A tryptophan near the end of the target chain stands out in this binding site, which also holds other aromatic rings and several acidic side chains. The target is a DUF2442 domain-containing protein from Gammaproteobacteria, possibly just one domain of it.

Target sequence: MVITVKAAKYLENYRLSLVFDSGESGHVDLQDLVFKYDAASPLRDINYFKTFRLDEWATVIWDCGFDVSPETLYERATGKRVNWLQ

Starting binder, a 91-residue minibinder: LSRVQRLALSQLEKYLKLAKKLGASEDVIRQAEDIMEAIARMGDDPEMALKIMRQLRKIGKKVDSKVIKIGLRKAHSIFKDFYPDLPSYPQ

Predicted starting complex, target first:
Amino acid sequence: MVITVKAAKYLENYRLSLVFDSGESGHVDLQDLVFKYDAASPLRDINYFKTFRLDEWATVIWDCGFDVSPETLYERATGKRVNWLQ
Amino acid sequence: LSRVQRLALSQLEKYLKLAKKLGASEDVIRQAEDIMEAIARMGDDPEMALKIMRQLRKIGKKVDSKVIKIGLRKAHSIFKDFYPDLPSYPQ
């Protein structure tokens, strides 16, 4: 299964609204990741968090180098699992 | 080979095989084989993992094959799962 983020919008706090190429959509809360990893520490500033972009791989990225894979976003937004080997 | 290497190579091999069947150019096949060799030879340290992740993204931007792009992205996602703290987006 190939997961692609079609659109991402800021909601509030550390939450995004996502639409996937499957037509599925959902909300994701990234607060735990933002505060867990040193690489994500710039994102703790909400104004910086809002500067996310989708790159050509349709991943959510920030200029500081932190990104979140489409598969992680999909699982968090939909509650469904991605099988890496299928 | 480590688990991350095995999983990433398995995905790349799968999509490379499909790309060959679909007539991918020699140049595209070579680029995919080069990164697979790099993954196969990588050491077990975060610095090498970061270089691999950045190379996967860099090649994924350039290649002219939809199938290979998918394989490269899956390999990158596998590495990201094993090294979630690494800032893999190249500037």

The binder meets the target mainly through helix 4 and the tail that follows, with further contacts from helices 1 and 3. Every structure and effect here comes from computational prediction, not measurement. Each mutant is built on the running best and carries several swaps, all in the binder, so their individual effects are uncertain.

## Mutant 1

Leu7Trp enlarges a helix 1 residue touching target Leu85, and Pro84Phe replaces a tail proline against target Tyr37. Should these swaps be adopted, the target is predicted to be held more weakly, and the starting design stays. No reliable complex emerges. The large rings may crowd their neighbours, or the tail may need proline's rigidity.

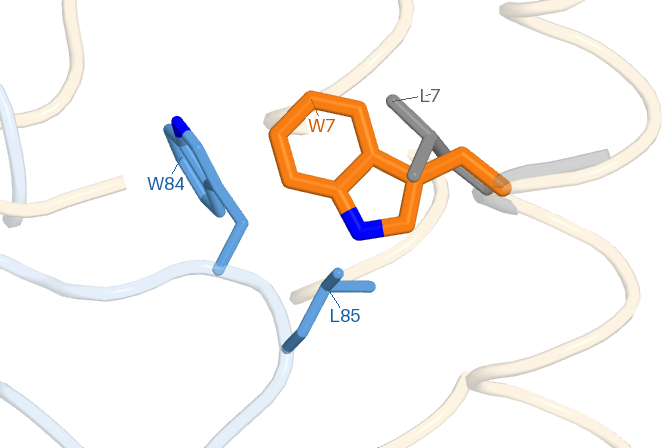
Leu7Trp, overlaid on the earlier pose, near target Trp84 and Leu85, with the old side chain gray, the new one orange and target residues blue. Each close-up shows one of several predicted models, with close polar atoms joined by dashes; the discussion ignores those that don't recur across predictions.

## Mutant 2

In helix 4, Lys74Leu replaces a residue hydrogen-bonded to the backbone of target Met1, and Ile78Val trims one against target Trp84. Relative to the running best, the pair strengthens the predicted association and is carried forward. Both new side chains touch Trp84, although binder Gln91 loses its backbone bond to target Asp63. Added nonpolar cover for the indole ring probably outweighs the lost bonds.

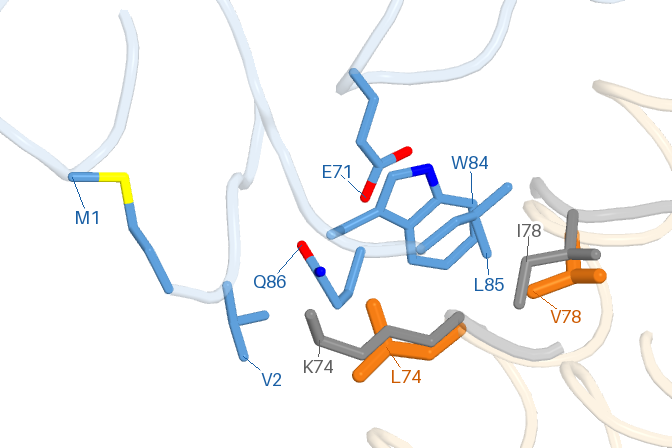
Lys74Leu and Ile78Val near target Met1, Val2, Glu71 and Trp84.

## Mutant 3

Leu56Met changes a helix 3 residue grazing target Trp57, and Val67Ile a helix 4 residue with no lasting target contact. In predicted binding, this mutant is superior to the running best and replaces it. Neither position gains contacts, but binder Gln91 now touches target Cys64 and bonds to its backbone. The benefit may be indirect, through the binder's internal packing.

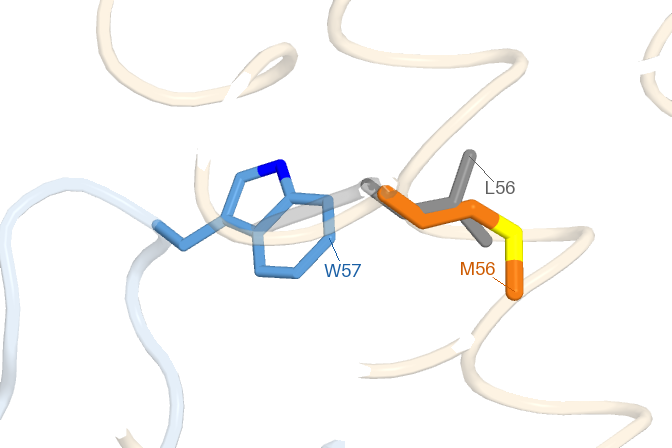
Leu56Met beside target Trp57.

## Mutant 4

Leu72Phe enlarges a helix 4 residue at the edge of target Trp57. Ser88Asn alters a tail serine that bonds backbone to backbone with target Gly65 and also hydrogen-bonds to Asp67. With both in place, the binder is expected to bind far worse, and neither is kept. The complex cannot be placed with confidence, perhaps because one or both positions lack room.

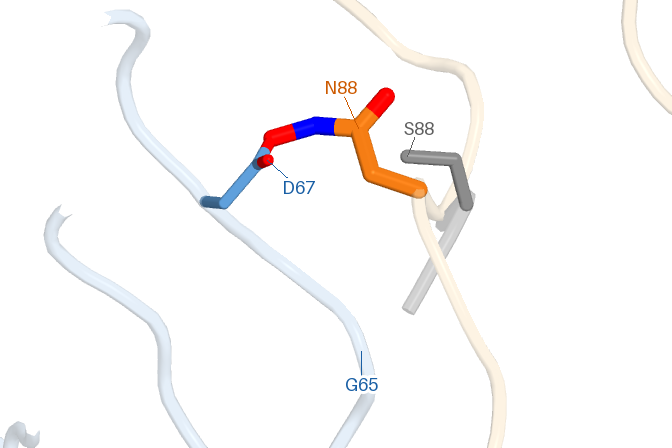
Ser88Asn near target Gly65 and Asp67.

## Mutant 5

Arg57Met removes a helix 3 arginine that lies against target Trp57 and forms salt bridges with Asp55 and Asp67. Leu74Phe puts a ring in place of the leucine on target Trp84. All told, the mutant is predicted to bind much more weakly and is dropped. Its pose is uncertain. Methionine cannot pair with the aspartates, a plausible cause, though phenylalanine may also fit poorly.

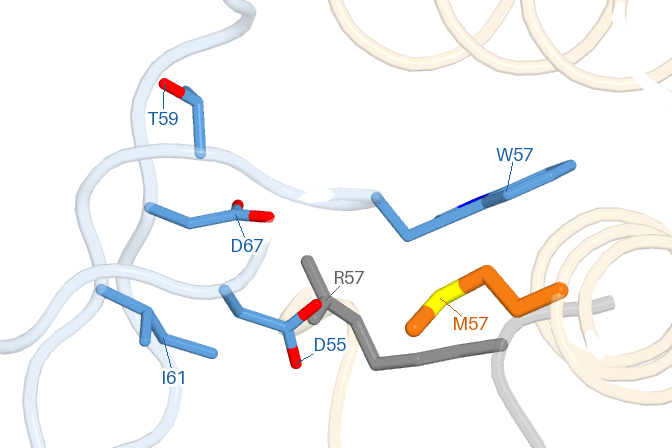
Arg57Met among target Asp55, Trp57 and Asp67.

## Mutant 6

Ser77Asn and Lys80Arg enlarge helix 4 residues that respectively hydrogen-bond to target Glu71 and form a salt bridge and backbone bond with target Asp67. If they are adopted, the modelled hold on the target weakens, so the running best stands. Both reach target Ser69 and keep their acidic partners, but the Asp67 backbone bond disappears. Binder Arg73 loses target Glu71 and Pro70, and binder Ile70 leaves target Val2. The extra bulk may shift the helix, at a cost that new contacts do not repay.

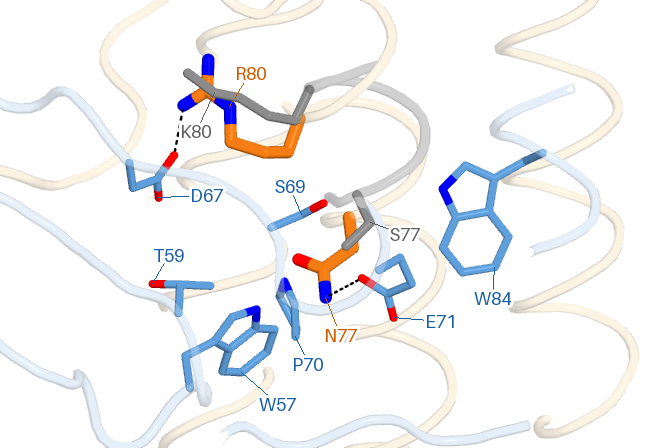
Ser77Asn and Lys80Arg near target Asp67, Ser69 and Glu71.

## Mutant 7

Ser77Lys lengthens the residue bonded to target Glu71, and Pro87His replaces a tail proline resting on target Gly65. Compared with the running best, the pair greatly weakens the computed association and is discarded. No dependable binding mode appears. Lysine's charge suits Glu71, but position 77 may need a small side chain, or the tail may suffer without its proline.

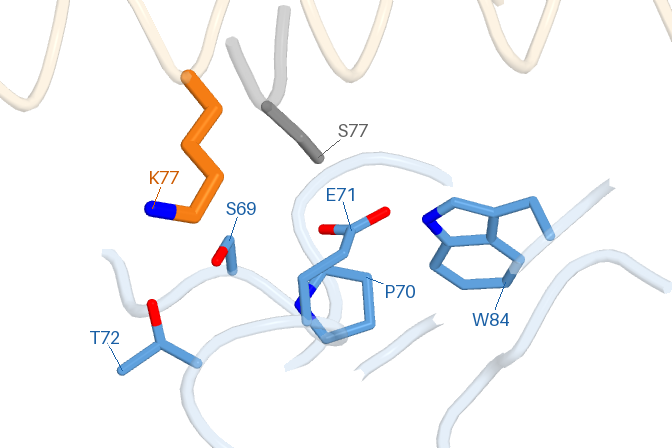
Ser77Lys near target Ser69, Glu71 and Trp84.

## Mutant 8

Ile68Leu alters a helix 4 residue without a persistent target contact, and Leu74Met changes the leucine against target Trp84. For binding, the prediction puts this mutant below the running best, which remains. Met74 still touches Trp84 and Leu68 stays clear of the target, while binder Gln91 loses its bond to target Cys64. Flexible methionine may cover the ring less snugly, but the contacts do not settle the cause.

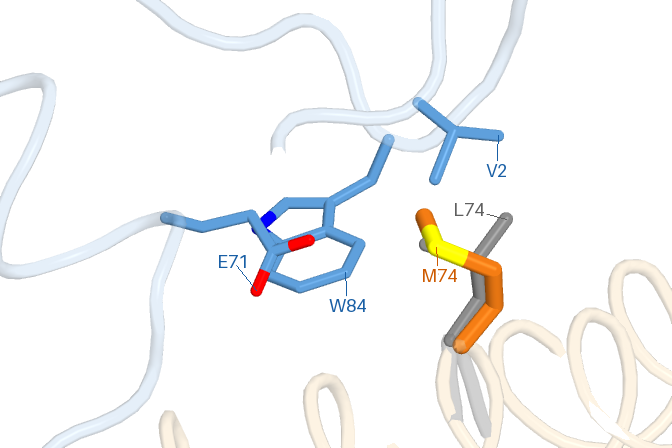
Leu74Met near target Val2, Glu71 and Trp84.

## Mutant 9

Ile70Lys and Leu74Ser put polar side chains where helix 4 meets target Val2 and Trp84, and Asp85Asn neutralizes a tail residue against target Tyr37. With these swaps, predicted binding is far worse, and all are rejected. The binder finds no clear pose. Stripping the nonpolar partners from Val2 and Trp84 is a likely reason.

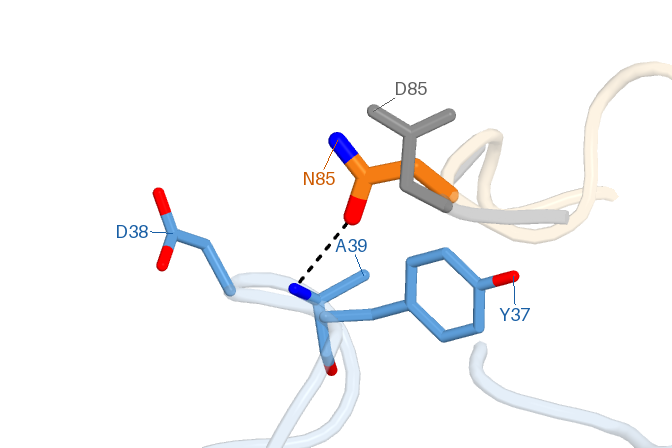
Asp85Asn beside target Tyr37, Asp38 and Ala39.

## Mutant 10

Arg73Gln replaces a helix 4 arginine that bonds to the backbone of target Ile3, lies against Trp57 and Pro70, and pairs with Glu71. Val78Ile restores the original residue at target Trp84. Overall, the mutant is expected to bind much more weakly and is set aside. No trustworthy complex forms. Since the starting design docks with Ile78, suspicion falls mainly on losing the arginine's reach and charge.

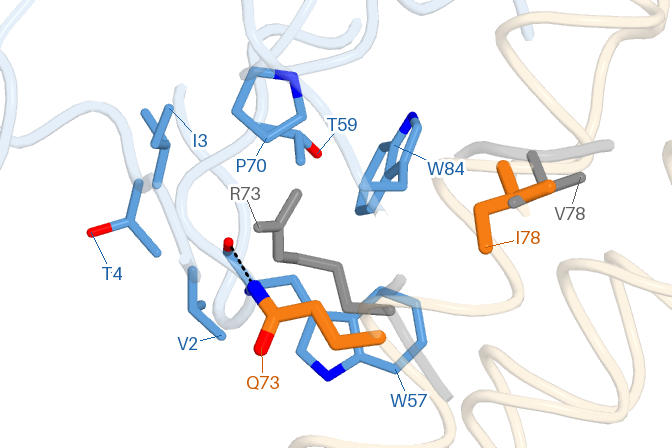
Arg73Gln and Val78Ile near target Ile3, Trp57, Pro70 and Trp84.

## Mutant 11

Lys14Met changes a helix 1 residue with no regular target contact, and Leu74Lys returns lysine to the position against target Trp84. Adopting them would leave the target held far more weakly in the prediction, so neither is retained. The placement is unreliable. Losing leucine's cover of the ring may contribute, but the starting design docks with Lys74, so this is an incomplete explanation.

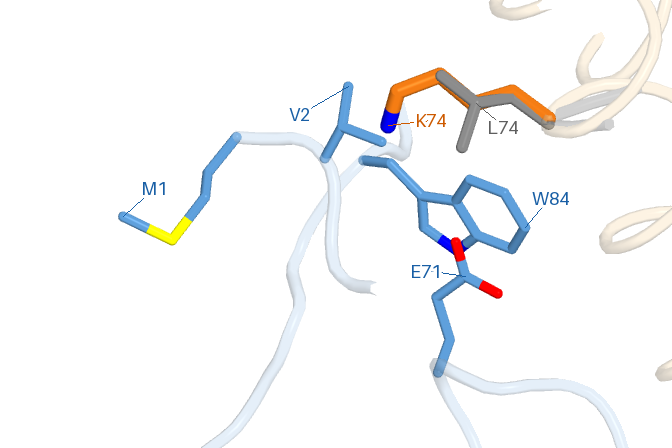
Leu74Lys near target Met1, Val2, Glu71 and Trp84.

## Mutant 12

Gln11Glu adds a charge to a helix 1 residue touching target Trp84. Tyr89Leu replaces a tail tyrosine that hydrogen-bonds to target Arg53 and the Gly65 backbone and rests on Ile61 and Gly65. Against the running best, the pair strengthens the modelled association and is kept.

Glu11 stays on Trp84, and Leu89 keeps the packing without the hydrogen bonds. Binder Leu72 settles against target Trp57, and binder Asp81 gains bonds to target Ser69 and Thr72. Some contacts go, including the salt bridge from binder Arg57 to target Asp67. Helix 4 may simply seat better.

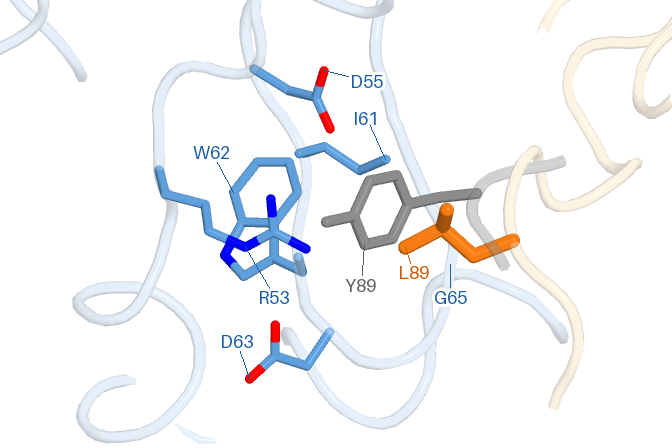
Tyr89Leu near target Arg53, Ile61 and Gly65.

## Mutant 13

Arg57Leu and Lys80Gln remove the charges paired with target Asp55 and Asp67 respectively; the arginine also touches target Trp57. As a binder, the mutant is predicted to be far inferior to the running best and goes no further. Its position on the target is unresolved. As with Arg57Met, leaving acidic target residues without positive partners is the probable cost.

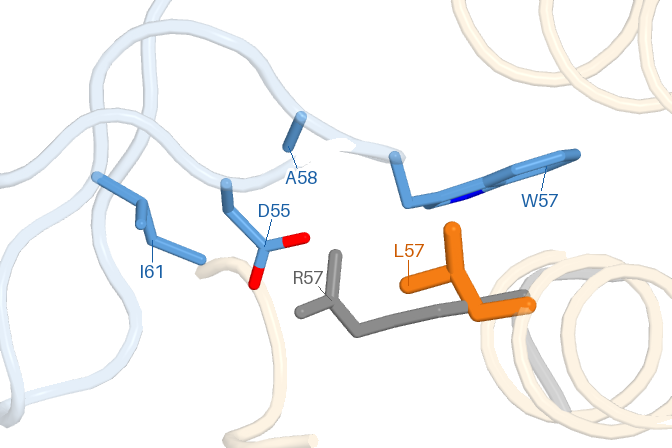
Arg57Leu, overlaid on the earlier pose, near target Asp55, Trp57 and Ile61.

## Mutant 14

Arg73Gln and Val78Ile recur, at the arginine spanning target Ile3, Trp57, Pro70 and Glu71 and the valine on target Trp84. Leu89Ile joins them, against target Ile61 and Gly65. With this set, computed binding is far worse, and the running best is unchanged. Both isoleucines keep their predecessors' contacts, whereas Gln73 retains only Trp57, and binder Glu11 leaves Trp84. This again suggests that glutamine cannot stand in for Arg73.

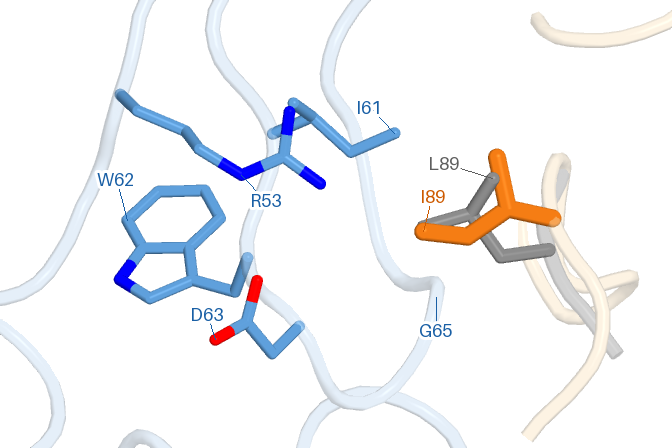
Leu89Ile near target Ile61, Asp63 and Gly65.

## Mutant 15

Lys80His replaces the salt-bridge partner of target Asp67, and Asp85Lys reverses the charge beside target Tyr37. Taken together, the swaps are predicted to give much weaker binding and are not adopted. No convincing pose results. Histidine is shorter than lysine and mostly neutral, so it probably serves Asp67 poorly; the contribution of Lys85 is unclear.

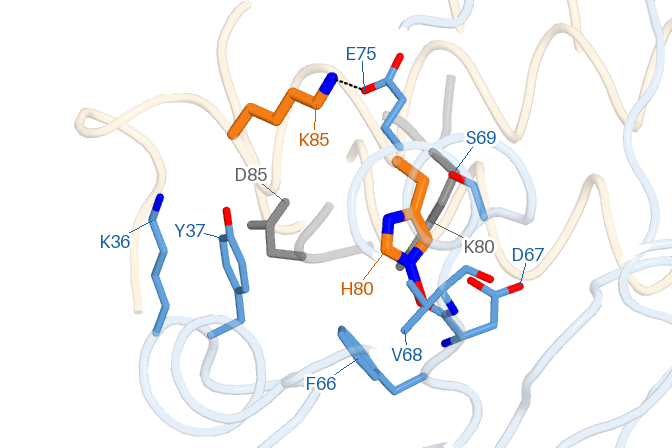
Lys80His and Asp85Lys near target Tyr37, Phe66 and Asp67.

## Mutant 16

Val78Ala shrinks a residue on target Trp84, and Asp85Asn again neutralizes the one on target Tyr37. Should both be adopted, the target is expected to be held more weakly, so they are left out. Both contacts persist, and Asn85 bonds to the backbone of target Asp38 and Ala39, but binder Leu72 slips off target Trp57. Alanine may offer Trp84 too little surface.

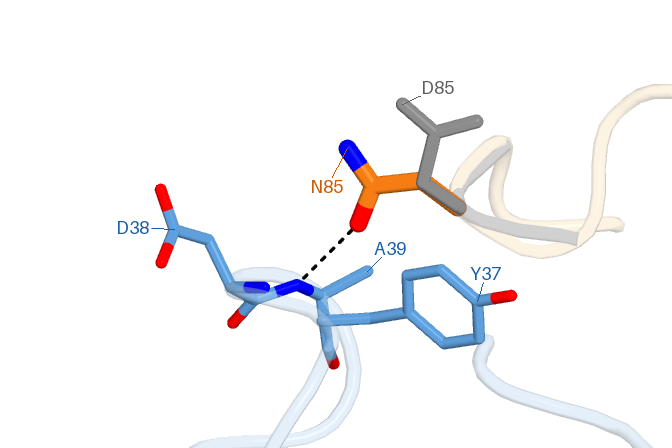
Asp85Asn with target Tyr37, Asp38 and Ala39.

## Mutant 17

Leu72Ile reshapes a contact with target Trp57, Lys80Asp reverses the charge paired with target Asp67, and Asp85Glu lengthens the residue on target Tyr37. Relative to the running best, they sharply weaken the predicted association and are discarded. The docking is indeterminate. Repulsion between Asp80 and target Asp67 is the simplest inference, consistent with the other mutants lacking a positive charge there.

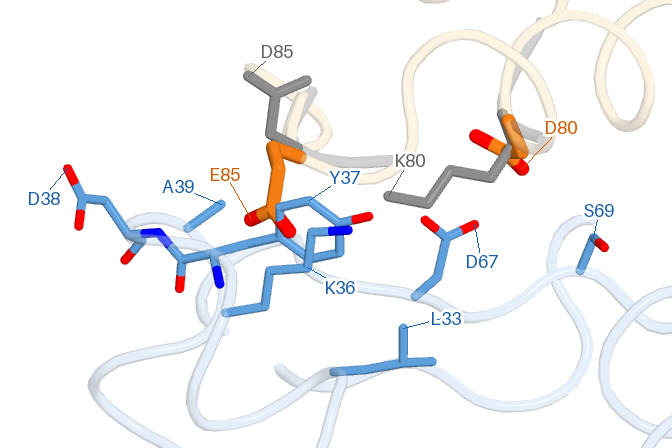
Lys80Asp and Asp85Glu, overlaid on the earlier pose, near target Tyr37, Asp38 and Asp67.

## Mutant 18

Leu22Lys in helix 1, and Glu47Ala and Arg54Leu in helix 3, change residues that make no sustained target contact. In expected binding, the mutant is superior and becomes the running best. The new residues also stay off the target. Binder Lys61 trades a salt bridge with target Asp55 for contact with Glu56, and binder Arg57 approaches the like-charged target Arg53. These shifts do not explain the gain.

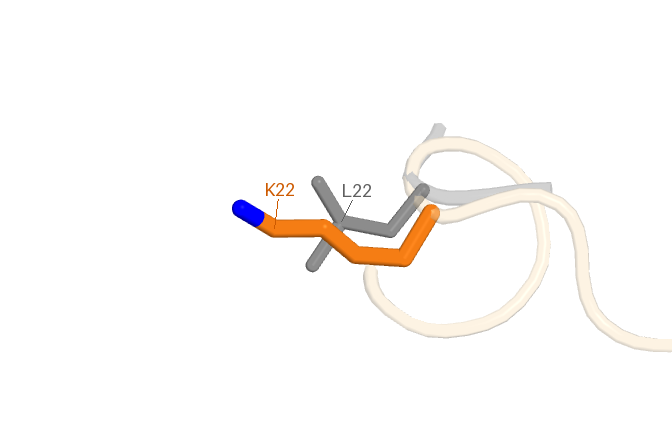
Leu22Lys, with no target residue close enough to be drawn.

## Mutant 19

Asp81Ser shortens a helix 4 residue that hydrogen-bonds to target Ser69, Thr72 and Trp84 and touches Leu85. Leu89Phe enlarges the residue on target Ile61, Asp63 and Gly65. With both in place, modelled binding is far worse, and neither is kept. Ser81 loses the bonds and only brushes Trp84 and Leu85, while Phe89 keeps Ile61 and Gly65. Because earlier designs accommodate a tyrosine ring at position 89, losing the aspartate's network is the likelier cause.

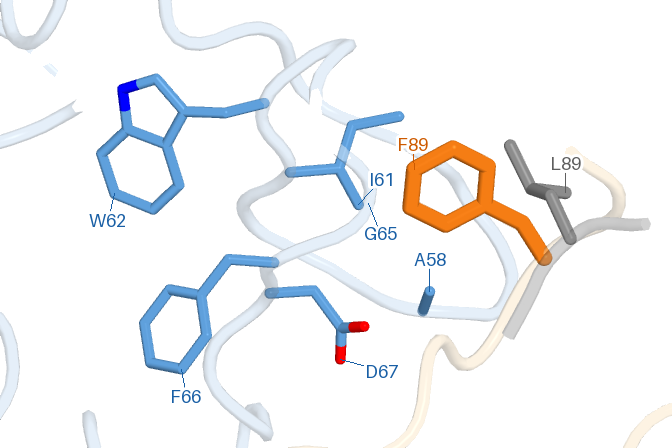
Leu89Phe, with the old binder overlaid on the new pose, near target Ile61, Gly65 and Asp67.

## The resulting design

Mutant 18 is the overall best, with a confidently modelled interface and far better predicted binding than the start. It carries Gln11Glu, Leu22Lys, Glu47Ala, Arg54Leu, Leu56Met, Val67Ile, Lys74Leu, Ile78Val and Tyr89Leu.

Final sequence: LSRVQRLALSELEKYLKLAKKKGASEDVIRQAEDIMEAIARMGDDPAMALKIMLQMRKIGKKVDSKIIKIGLRLAHSVFKDFYPDLPSLPQ

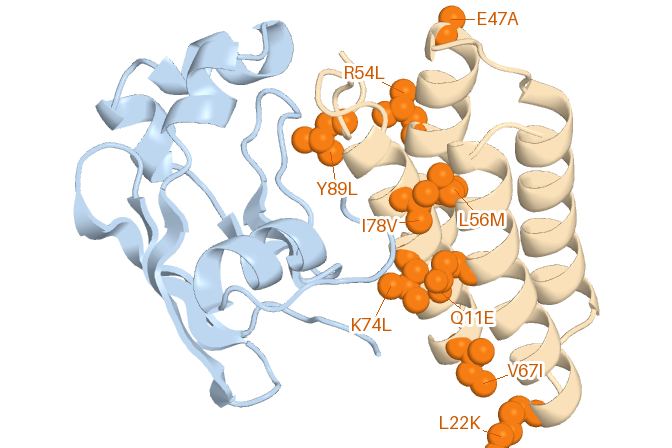
The whole final complex, with the target pale blue, the binder pale orange and side chains that differ from the start as orange spheres.

## What the predictions favor

Helix 4 carries the interface. Around target Trp84, the predictions favor medium-sized aliphatic side chains, binder Leu74 and Val78, alongside Asp81, which bonds to that ring and to target Ser69 and Thr72. Binder Ile70 and Leu72 supply nonpolar partners for target Val2 and Trp57.

The target's acidic residues appear to want long, positive side chains: binder Arg57 for Asp55, Arg73 for Glu71, and Lys80 for Asp67. Small, polar Ser77 also suits target Glu71. In the tail, the favored design keeps Pro84 and Asp85 against target Tyr37, Pro87 and Ser88 along target Gly65, and leucine at position 89 on target Ile61.

The predictions argue against removing those positive charges, shortening Asp81, making position 74 polar, replacing the tail prolines or enlarging positions 77 and 88, although each was tested only alongside other swaps.